# Design review of a minibinder against alpha-ribazole phosphatase

The target is alpha-ribazole phosphatase from Paenibacillus.

Target sequence: MDVPITKIILARHGATEWNAQRRYIGHTDQPLNELGRKQAKELGSALAHFRLDAIYCSDLRRARETACEVQRAVCGAGRSQPLLIADARLRETDFGWIEGLTYEEAMARFPEEMTRWYEQMETQTPPGGKESLSGIRSRVCHFMKEVSGQNYSRILIVTHGGVINSWLAHIGKKPFWENPLKHGEWIECDGQEVRETE

Starting binder sequence: SLYRSSAEIYRDLLDLIAQHPEFDENDPNVQALLKKLRGMTLPQVFRELQEAVKKAAESGSPEDILTAKVLDKFFAERPPGG

Predicted structure:
């Protein structure tokens, strides 16, 4: 009844070279490219005025590097330094055989598997992958339940496109009538949505 | 997103048309395609692509060729995740 509402900021990591080339990237641990580093610094500037109790991120390098820029910006703005906590449950899915391929290359190489996956993403894995959309939702829900028990006021979660969209779809919140989050962009949710899924 | 709402998909299609000068947003075939796809889920849009590719190969209809071109770019430019 009197549990405080946690505000959750979800941010997408800055761009990598494979994002720029429109290639599938999951567990392949690429760093931010030059644009991605700029996007990470801009995210830090945009969030520097928030009082963040913690920053969580995917343990993949592109997300860690983005989160680090925000931590630096918050500290540089004179706020206390929030903990930066990496968690593998926030990873992008492993795209298996199509890691590093474009859509055209993947369709040419694995047409049956690609068709099956795109037509039935809830239950099917990417070609050679191990996790469907429902699997992503399961580990993200597990993470969110754990974090909701920490009595935070506001936190930042730096993660990946698939994770953000899986969570927003799970809580039934329609994305705002805007384009999907681009690299380095963010959205804020109330912790009530997290508690409602409990 | 791996699984976007139909409103997000429609906005992405509008953005794609605006970004590609070879597509004329005032073309009746482009407008008809946008109307047809409004409200569809991502799997439904993918099935439309597969059907358009098949029909374009069978008949060479300008409408089906346009549909296949637009939707192929949509999927090529927006790999899920990342």
């Amino acid at each position: 009844m009197d549990v405080p509402i946690t505000k959750i900021i979800l941010a997408r990591h800055g761009a990598t070279e494979w994002n720029a080339q429109r290639r599938y990237i999951g567990h392949t641990d690429q760093p931010l490219n030059e644009l991605g580093r700029k996007q990470a610094k801009e995210l830090g500037s945009a969030l520097a005025h928030f009082r963040l109790d913690a920053i969580y991120c995917s343990d993949l390098r592109r997300a860690r590097e983005t989160a680090c820029e925000v931590q630096r910006a918050v500290c540089g703005a004179g706020r206390s330094q929030p903990l930066l906590i990496a968690d593998a449950r926030l990873r992008e899915t492993d795209f298996g055989w199509i890691e590093g391929l474009t859509y055209e290359e993947a369709m040419a190489r694995f047409p049956e598997e690609m068709t099956r996956w795109y037509e039935q993403m809830e239950t099917q894995t990417p070609p050679g992958g191990k996790e469907s959309l429902s699997g992503i939702r399961s580990r993200v829900c597990h993470f969110m339940k754990e974090v909701s028990g920490q009595n935070y006021s506001r936190i930042l979660i730096v993660t990946h496109g698939g994770v953000i969209n899986s969570w927003l779809a799970h809580i039934g919140k329609k994305p705002f009538w805007e384009n999907p989050l681009k690299h380095g962009e963010w959205i804020e949710c109330d912790g009530q949505e997290v508690r409602e899924t409990e | 997103s791996l699984y976007r709402s139909s409103a997000e998909i429609y906005r992405d299609l509008l953005d794609l048309i605006a970004q590609h000068p070879e597509f004329d947003e005032n073309d009746p075939n482009v407008q008809a395609l946008l109307k047809k796809l409004r409200g569809m889920t991502l799997p439904q849009v993918f099935r439309e692509l597969q059907e358009a590719v098949k029909k374009a190969a069978e008949s060479g209809s300008p409408e089906d060729i346009l549909t296949a071109k637009v939707l192929d770019k949509f999927f090529a430019e927006r790999p899920p995740g990342g």

All structures and binding outcomes described here are computed rather than measured.

(1) After P43K, the binder's predicted affinity decreases relative to the starting design, which remains the running best. Binder Pro43, in helix 3, rests against target Glu119, and lysine keeps that contact without forming a salt bridge. The contacts do not explain the loss, though proline's rigidity may help shape this part of the helix.

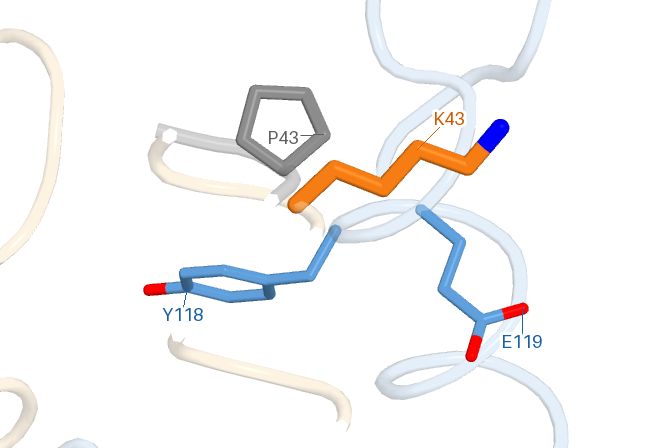
P43K beside target Tyr118 and Glu119, with the old side chain in gray, the new one in orange and target residues in blue. In every panel, a dashed line is a polar contact in that particular model; the text goes by what most predictions agree on, which may be fewer bonds.

(2) With R47M present, the binder's hold on the target is expected to stay about the same. Binder Arg47, in helix 3, lies against target Glu119 and hydrogen-bonds to its backbone, while methionine keeps only the packing. Among other changes, binder Leu42 and Pro80 gain contact with target Trp177, which may offset the lost bond. The edit is not carried forward.

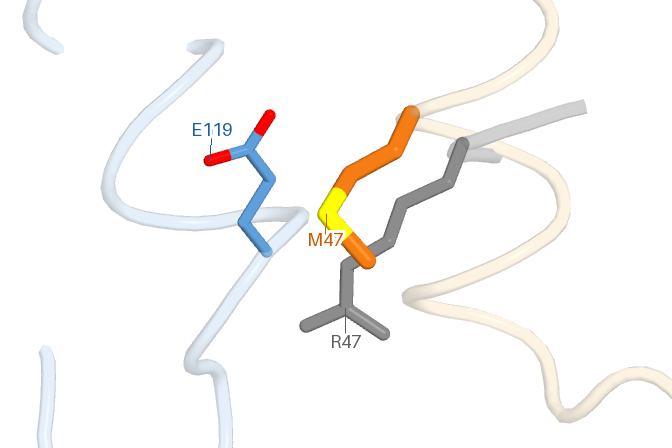
R47M beside target Glu119.

(3) The mutant carrying G82L is predicted to bind far less well than the running best. Gly82 ends the binder's C-terminal tail, where its backbone hydrogen-bonds to target Arg12, Glu92 and the backbone of Gly161. With leucine, the binder cannot be placed reliably on the target, which suggests little room for a side chain here.

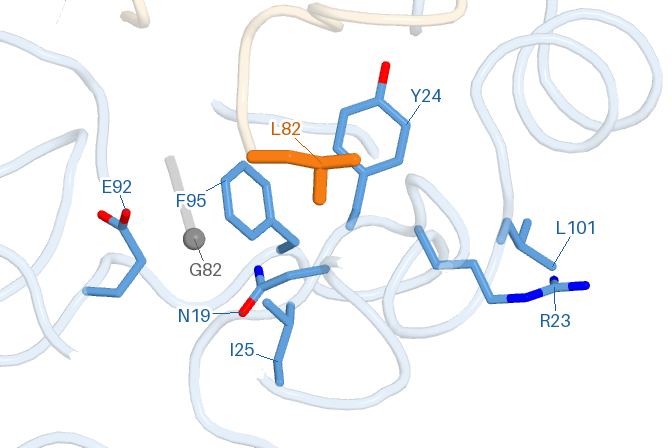
G82L laid onto the earlier design's pose, near target Asn19, Tyr24, Ile25, Glu92 and Phe95.

(4) In the P80S mutant, modelled recognition of the target is far poorer. Pro80, in the binder's tail, nestles among target Tyr24, Trp117, Tyr118 and Met121, whereas serine yields no dependable bound arrangement. A small polar residue probably suits this largely aromatic patch poorly, and it also leaves the backbone more flexible.

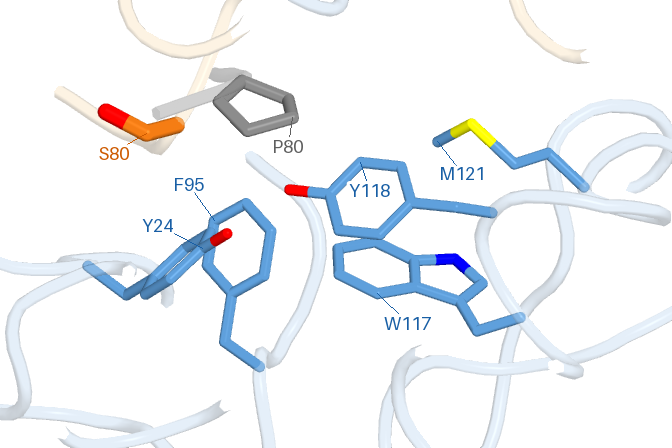
P80S among target Tyr24, Phe95, Trp117, Tyr118 and Met121.

(5) Within the binder, F75H sharply decreases predicted affinity. Phe75, in helix 4, leans on target Tyr103 and Tyr118, and with histidine the binder's position becomes uncertain. The smaller, more polar ring seems a poor substitute for phenylalanine against these tyrosines.

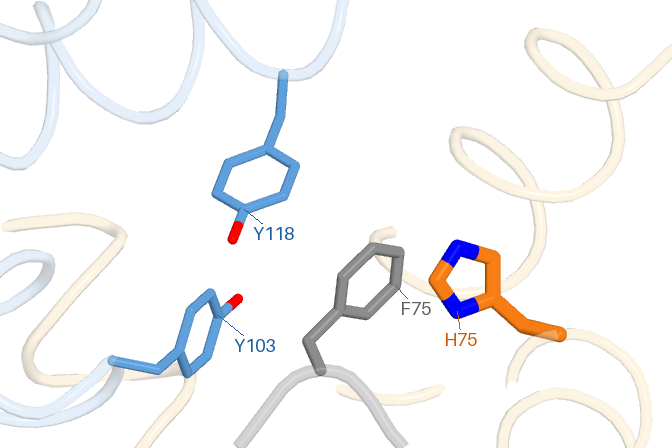
F75H laid onto the earlier design's pose, beside target Tyr103 and Tyr118.

(6) Computed affinity following G82W falls far below that of the running best. The binder's last residue keeps its backbone hydrogen bond to target Arg12 but loses those to Glu92 and Gly161. The binder also shifts, and its Pro43 leaves target Glu119. The bulky indole probably stops the tail from seating as it does with glycine.

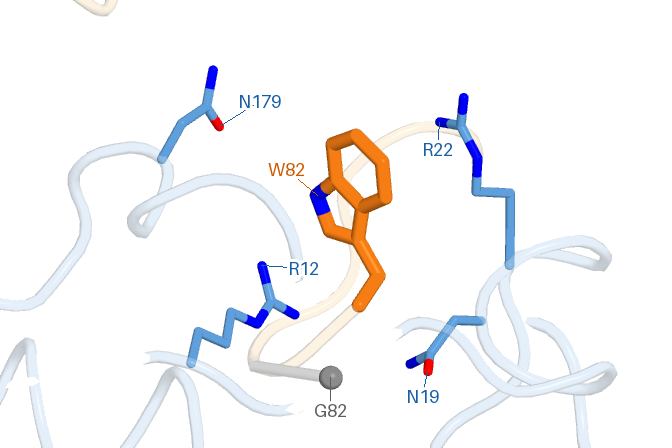
G82W, with the old binder laid onto the new pose, near target Arg12, Asn19, Arg22 and Asn179.

(7) With A76S in place, the binder's predicted grip is essentially unchanged. Alanine and serine both touch target Tyr103 from helix 4, so a small side chain appears acceptable with or without a hydroxyl. Binder Tyr3 loses contact with target Leu133 at no evident cost. The running best keeps Ala76.

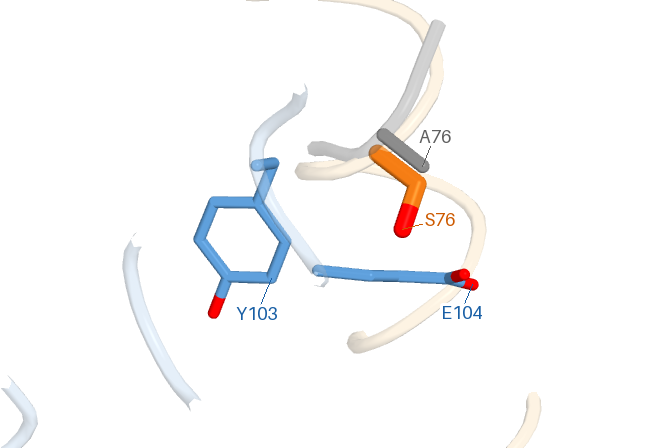
A76S beside target Tyr103 and Glu104.

(8) The binder carrying G82M underperforms the running best in modelled binding. Methionine adds packing against target Arg22, Arg23 and Tyr24 and keeps the backbone bond to Arg12. However, the bonds to target Glu92 and Gly161 disappear, as does the one from binder Gly81 to target Arg12. The new packing apparently cannot repay the loss of these backbone interactions.

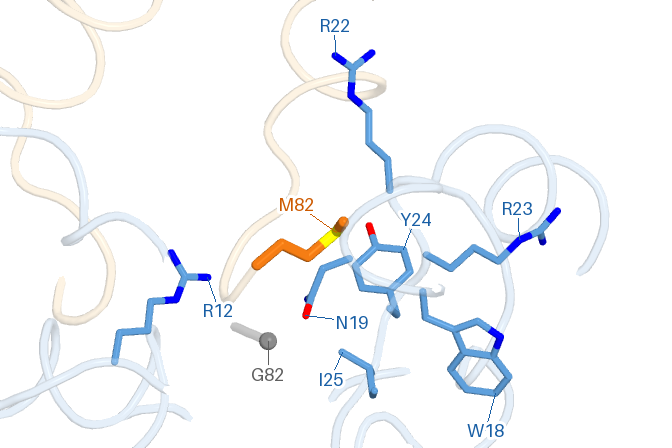
G82M near target Arg12, Arg22, Arg23 and Tyr24.

(9) In the P79Q mutant, recognition of the target is predicted to be poorer. Pro79, in the binder's tail, sits against target Arg22 and Tyr24. Glutamine preserves those contacts and adds a hydrogen bond to the Arg22 backbone, but binder Pro80 parts from target Tyr24, and binder Tyr3 from target Leu133. Proline's control of tail shape may be worth more than the added bond.

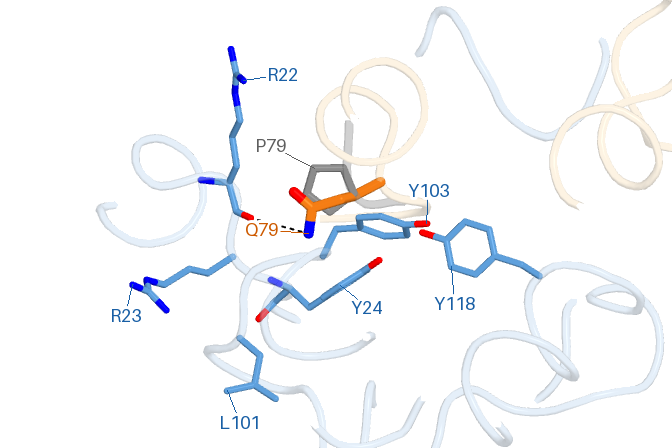
P79Q near target Arg22, Arg23, Tyr24 and Tyr103.

(10) The P79H edit greatly reduces the binder's computed affinity. Where proline meets target Arg22 and Tyr24, histidine gives no trustworthy model of the complex. As with glutamine, losing the backbone restraint of proline is a plausible cause.

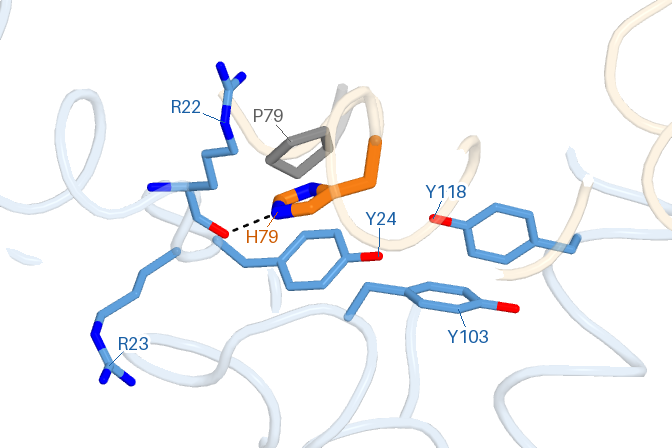
P79H near target Arg22, Arg23, Tyr24, Tyr103 and Tyr118.

(11) Predicted affinity after F46L drops steeply relative to the running best. Binder Phe46, in helix 3, spans target Tyr103, Met107, Thr115, Tyr118 and Glu119, and the leucine mutant has no well-defined binding position. Hydrophobicity alone seems insufficient, and the broad, flat ring may be needed to cover this surface.

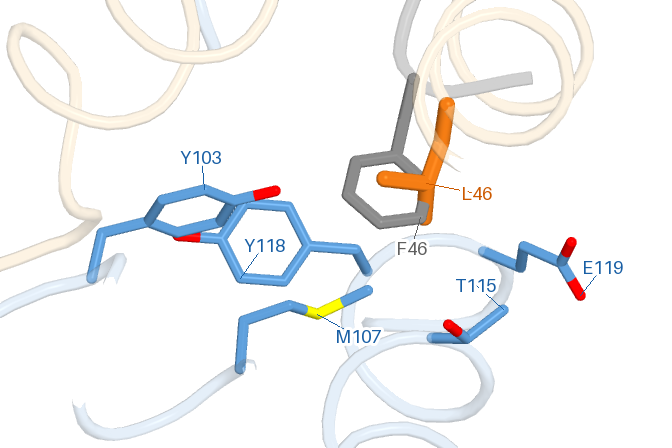
F46L among target Tyr103, Met107, Thr115, Tyr118 and Glu119.

(12) With F46Y present, the binder's hold is expected to loosen greatly. Tyrosine retains the ring that lies against target Thr115, Tyr118 and their neighbours, yet no convincing complex emerges. Its hydroxyl may be crowded or buried without a partner. Together with the leucine result, this suggests a close fit around phenylalanine.

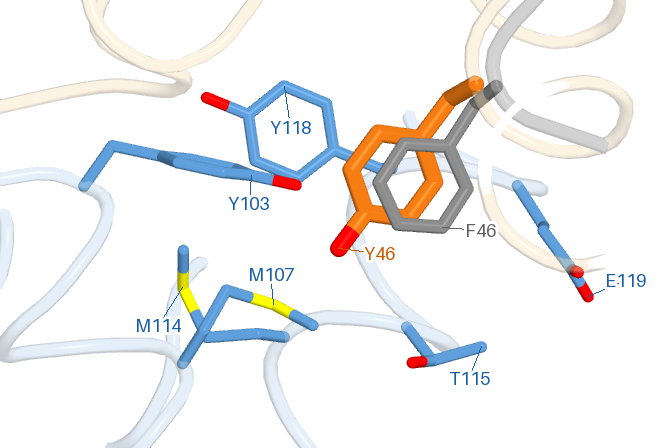
F46Y laid onto the earlier design's pose, among target Tyr103, Met107, Met114, Thr115, Tyr118 and Glu119.

(13) The mutant carrying Y10N outperforms the running best in predicted binding. Neither tyrosine nor asparagine at this binder loop position makes lasting contact with the target, so the contacts do not explain the gain. An effect on the binder's own conformation is possible. Y10N is carried forward into the new running best.

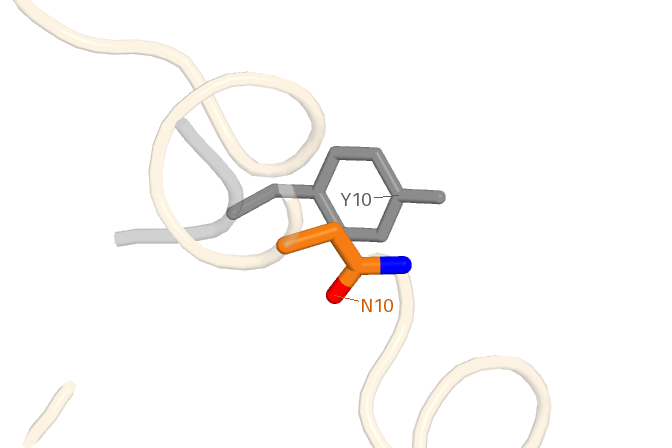
Y10N, with no target residue close enough to be drawn.

(14) In the P80W mutant, modelled recognition is poorer than in the new running best. Tryptophan keeps the tail's contacts with target Trp117 and Met121 and reaches Phe95, Leu133, Ile136, Gly162 and Phe176, but gives up Tyr24 and Tyr118. Since serine also fares poorly here, proline's shape and stiffness probably matter more than the amount of surface touched. Pro80 stays.

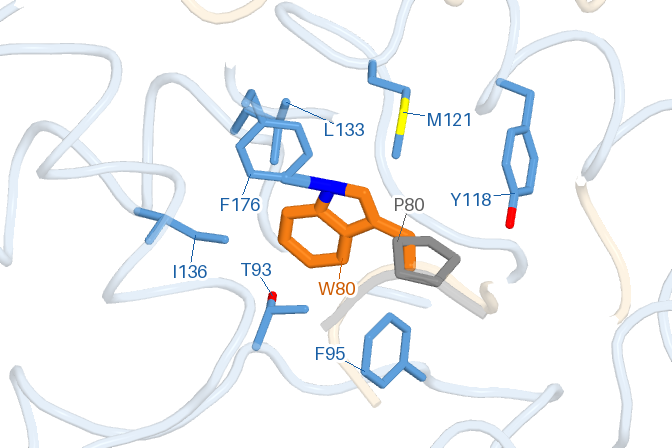
P80W among target Phe95, Tyr118, Met121, Leu133, Ile136 and Phe176.

(15) Within the binder, R78N increases predicted affinity. Arg78, in the loop after helix 4, only grazes target Glu178, and asparagine has no persistent partner. The binder shifts, bringing its Asn10 against target Trp177 and its Arg11 against target Lys182, despite the like charges of the latter pair. Binder Phe46 leaves target Tyr103 and Met107, and binder Arg47 stops packing against target Glu119. The gain may therefore come indirectly, from repositioning. R78N joins Y10N in the running best.

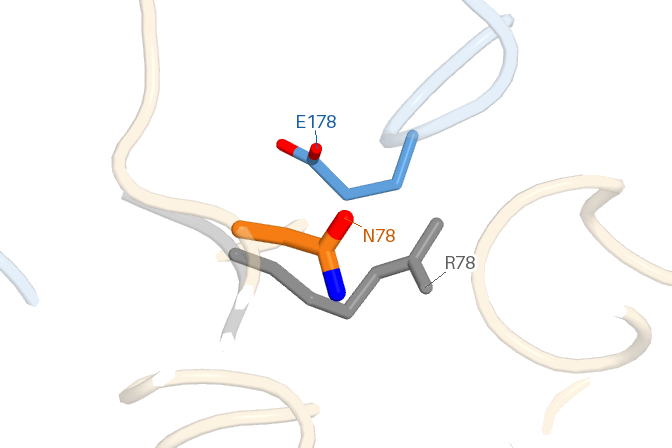
R78N beside target Glu178.

(16) Computed affinity following Q50F decreases relative to this running best. Binder Gln50, in helix 3, touches and hydrogen-bonds to target Glu119, whereas phenylalanine finds no stable contact. An amide can donate a hydrogen bond and a phenyl ring cannot replace it, which likely accounts for the loss. Gln50 stays.

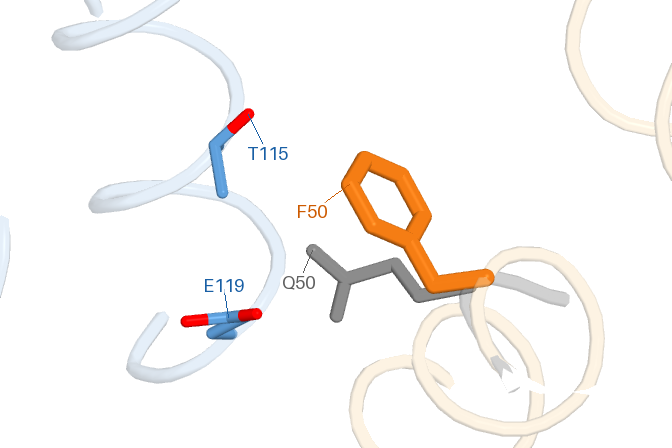
Q50F near target Thr115 and Glu119.

(17) With E77D in place, the binder's hold is predicted to loosen. Both glutamate and aspartate at this helix 4 position lie against target Arg22 and form a salt bridge with it. The binder moves, however, and its Val45 loses contact with target Trp177 while its Gln50 loses the hydrogen bond to target Glu119. The shorter side chain may keep the bridge only by pulling other contacts apart. Glu77 stays.

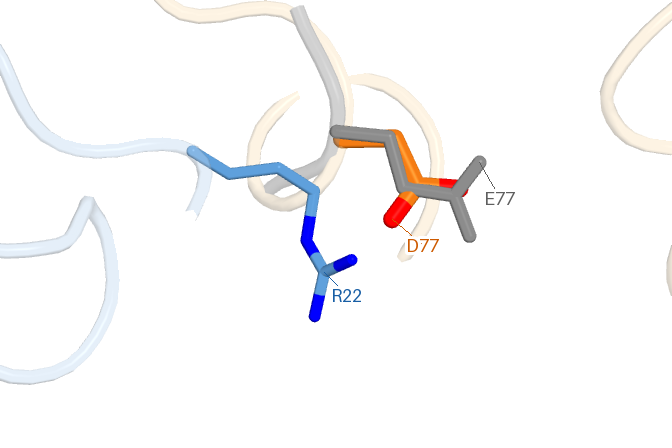
E77D beside target Arg22.

The best design overall carries Y10N and R78N, and is predicted to bind far better than the starting design, with a confidently modelled interface.

Final binder sequence: SLYRSSAEINRDLLDLIAQHPEFDENDPNVQALLKKLRGMTLPQVFRELQEAVKKAAESGSPEDILTAKVLDKFFAENPPGG

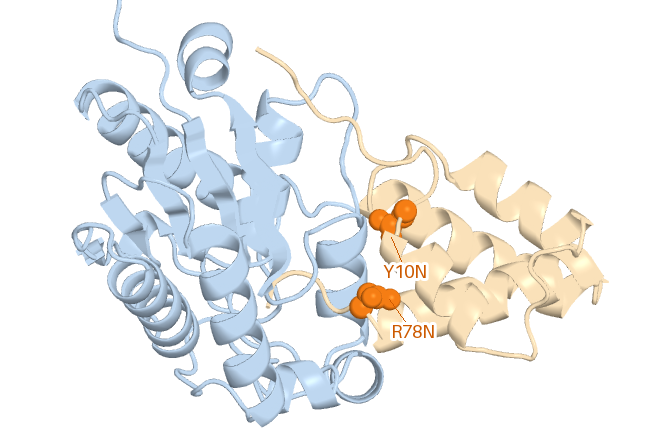
The whole final complex, with the target in pale blue, the binder in pale orange and the side chains changed by Y10N and R78N as orange spheres.

The predictions favor a binder whose tail runs through Pro79 and Pro80 into Gly81 and Gly82. The prolines fit against target Arg22, Tyr24, Trp117, Tyr118 and Met121, while the glycine backbones hydrogen-bond to target Arg12 and, in the case of Gly82, to Glu92 and Gly161. On the binder's helices, they favor phenylalanine at positions 46 and 75 around target Tyr118, Pro43 and a hydrogen-bonding Gln50 beside target Glu119, and the full reach of Glu77 toward target Arg22. Methionine at 47 and serine at 76 are tolerated in the starting design without predicted benefit.

Asparagine is favored over the original residues at binder positions 10 and 78, probably for indirect reasons, and R78N is assessed only with Y10N present. In the final model, binder Asn10, Leu42, Val45 and Phe74 gather around target Trp177. Salt bridges join binder Asp12 and Asp15 to target Lys182, and binder Arg11 to target Glu185, although no mutant tests these bridges directly.

The predictions argue against bulk at position 82, against replacing the tail prolines, and against even modest changes to Phe46 or Phe75. They also caution against pursuing extra contacts at the expense of the tail's existing fit.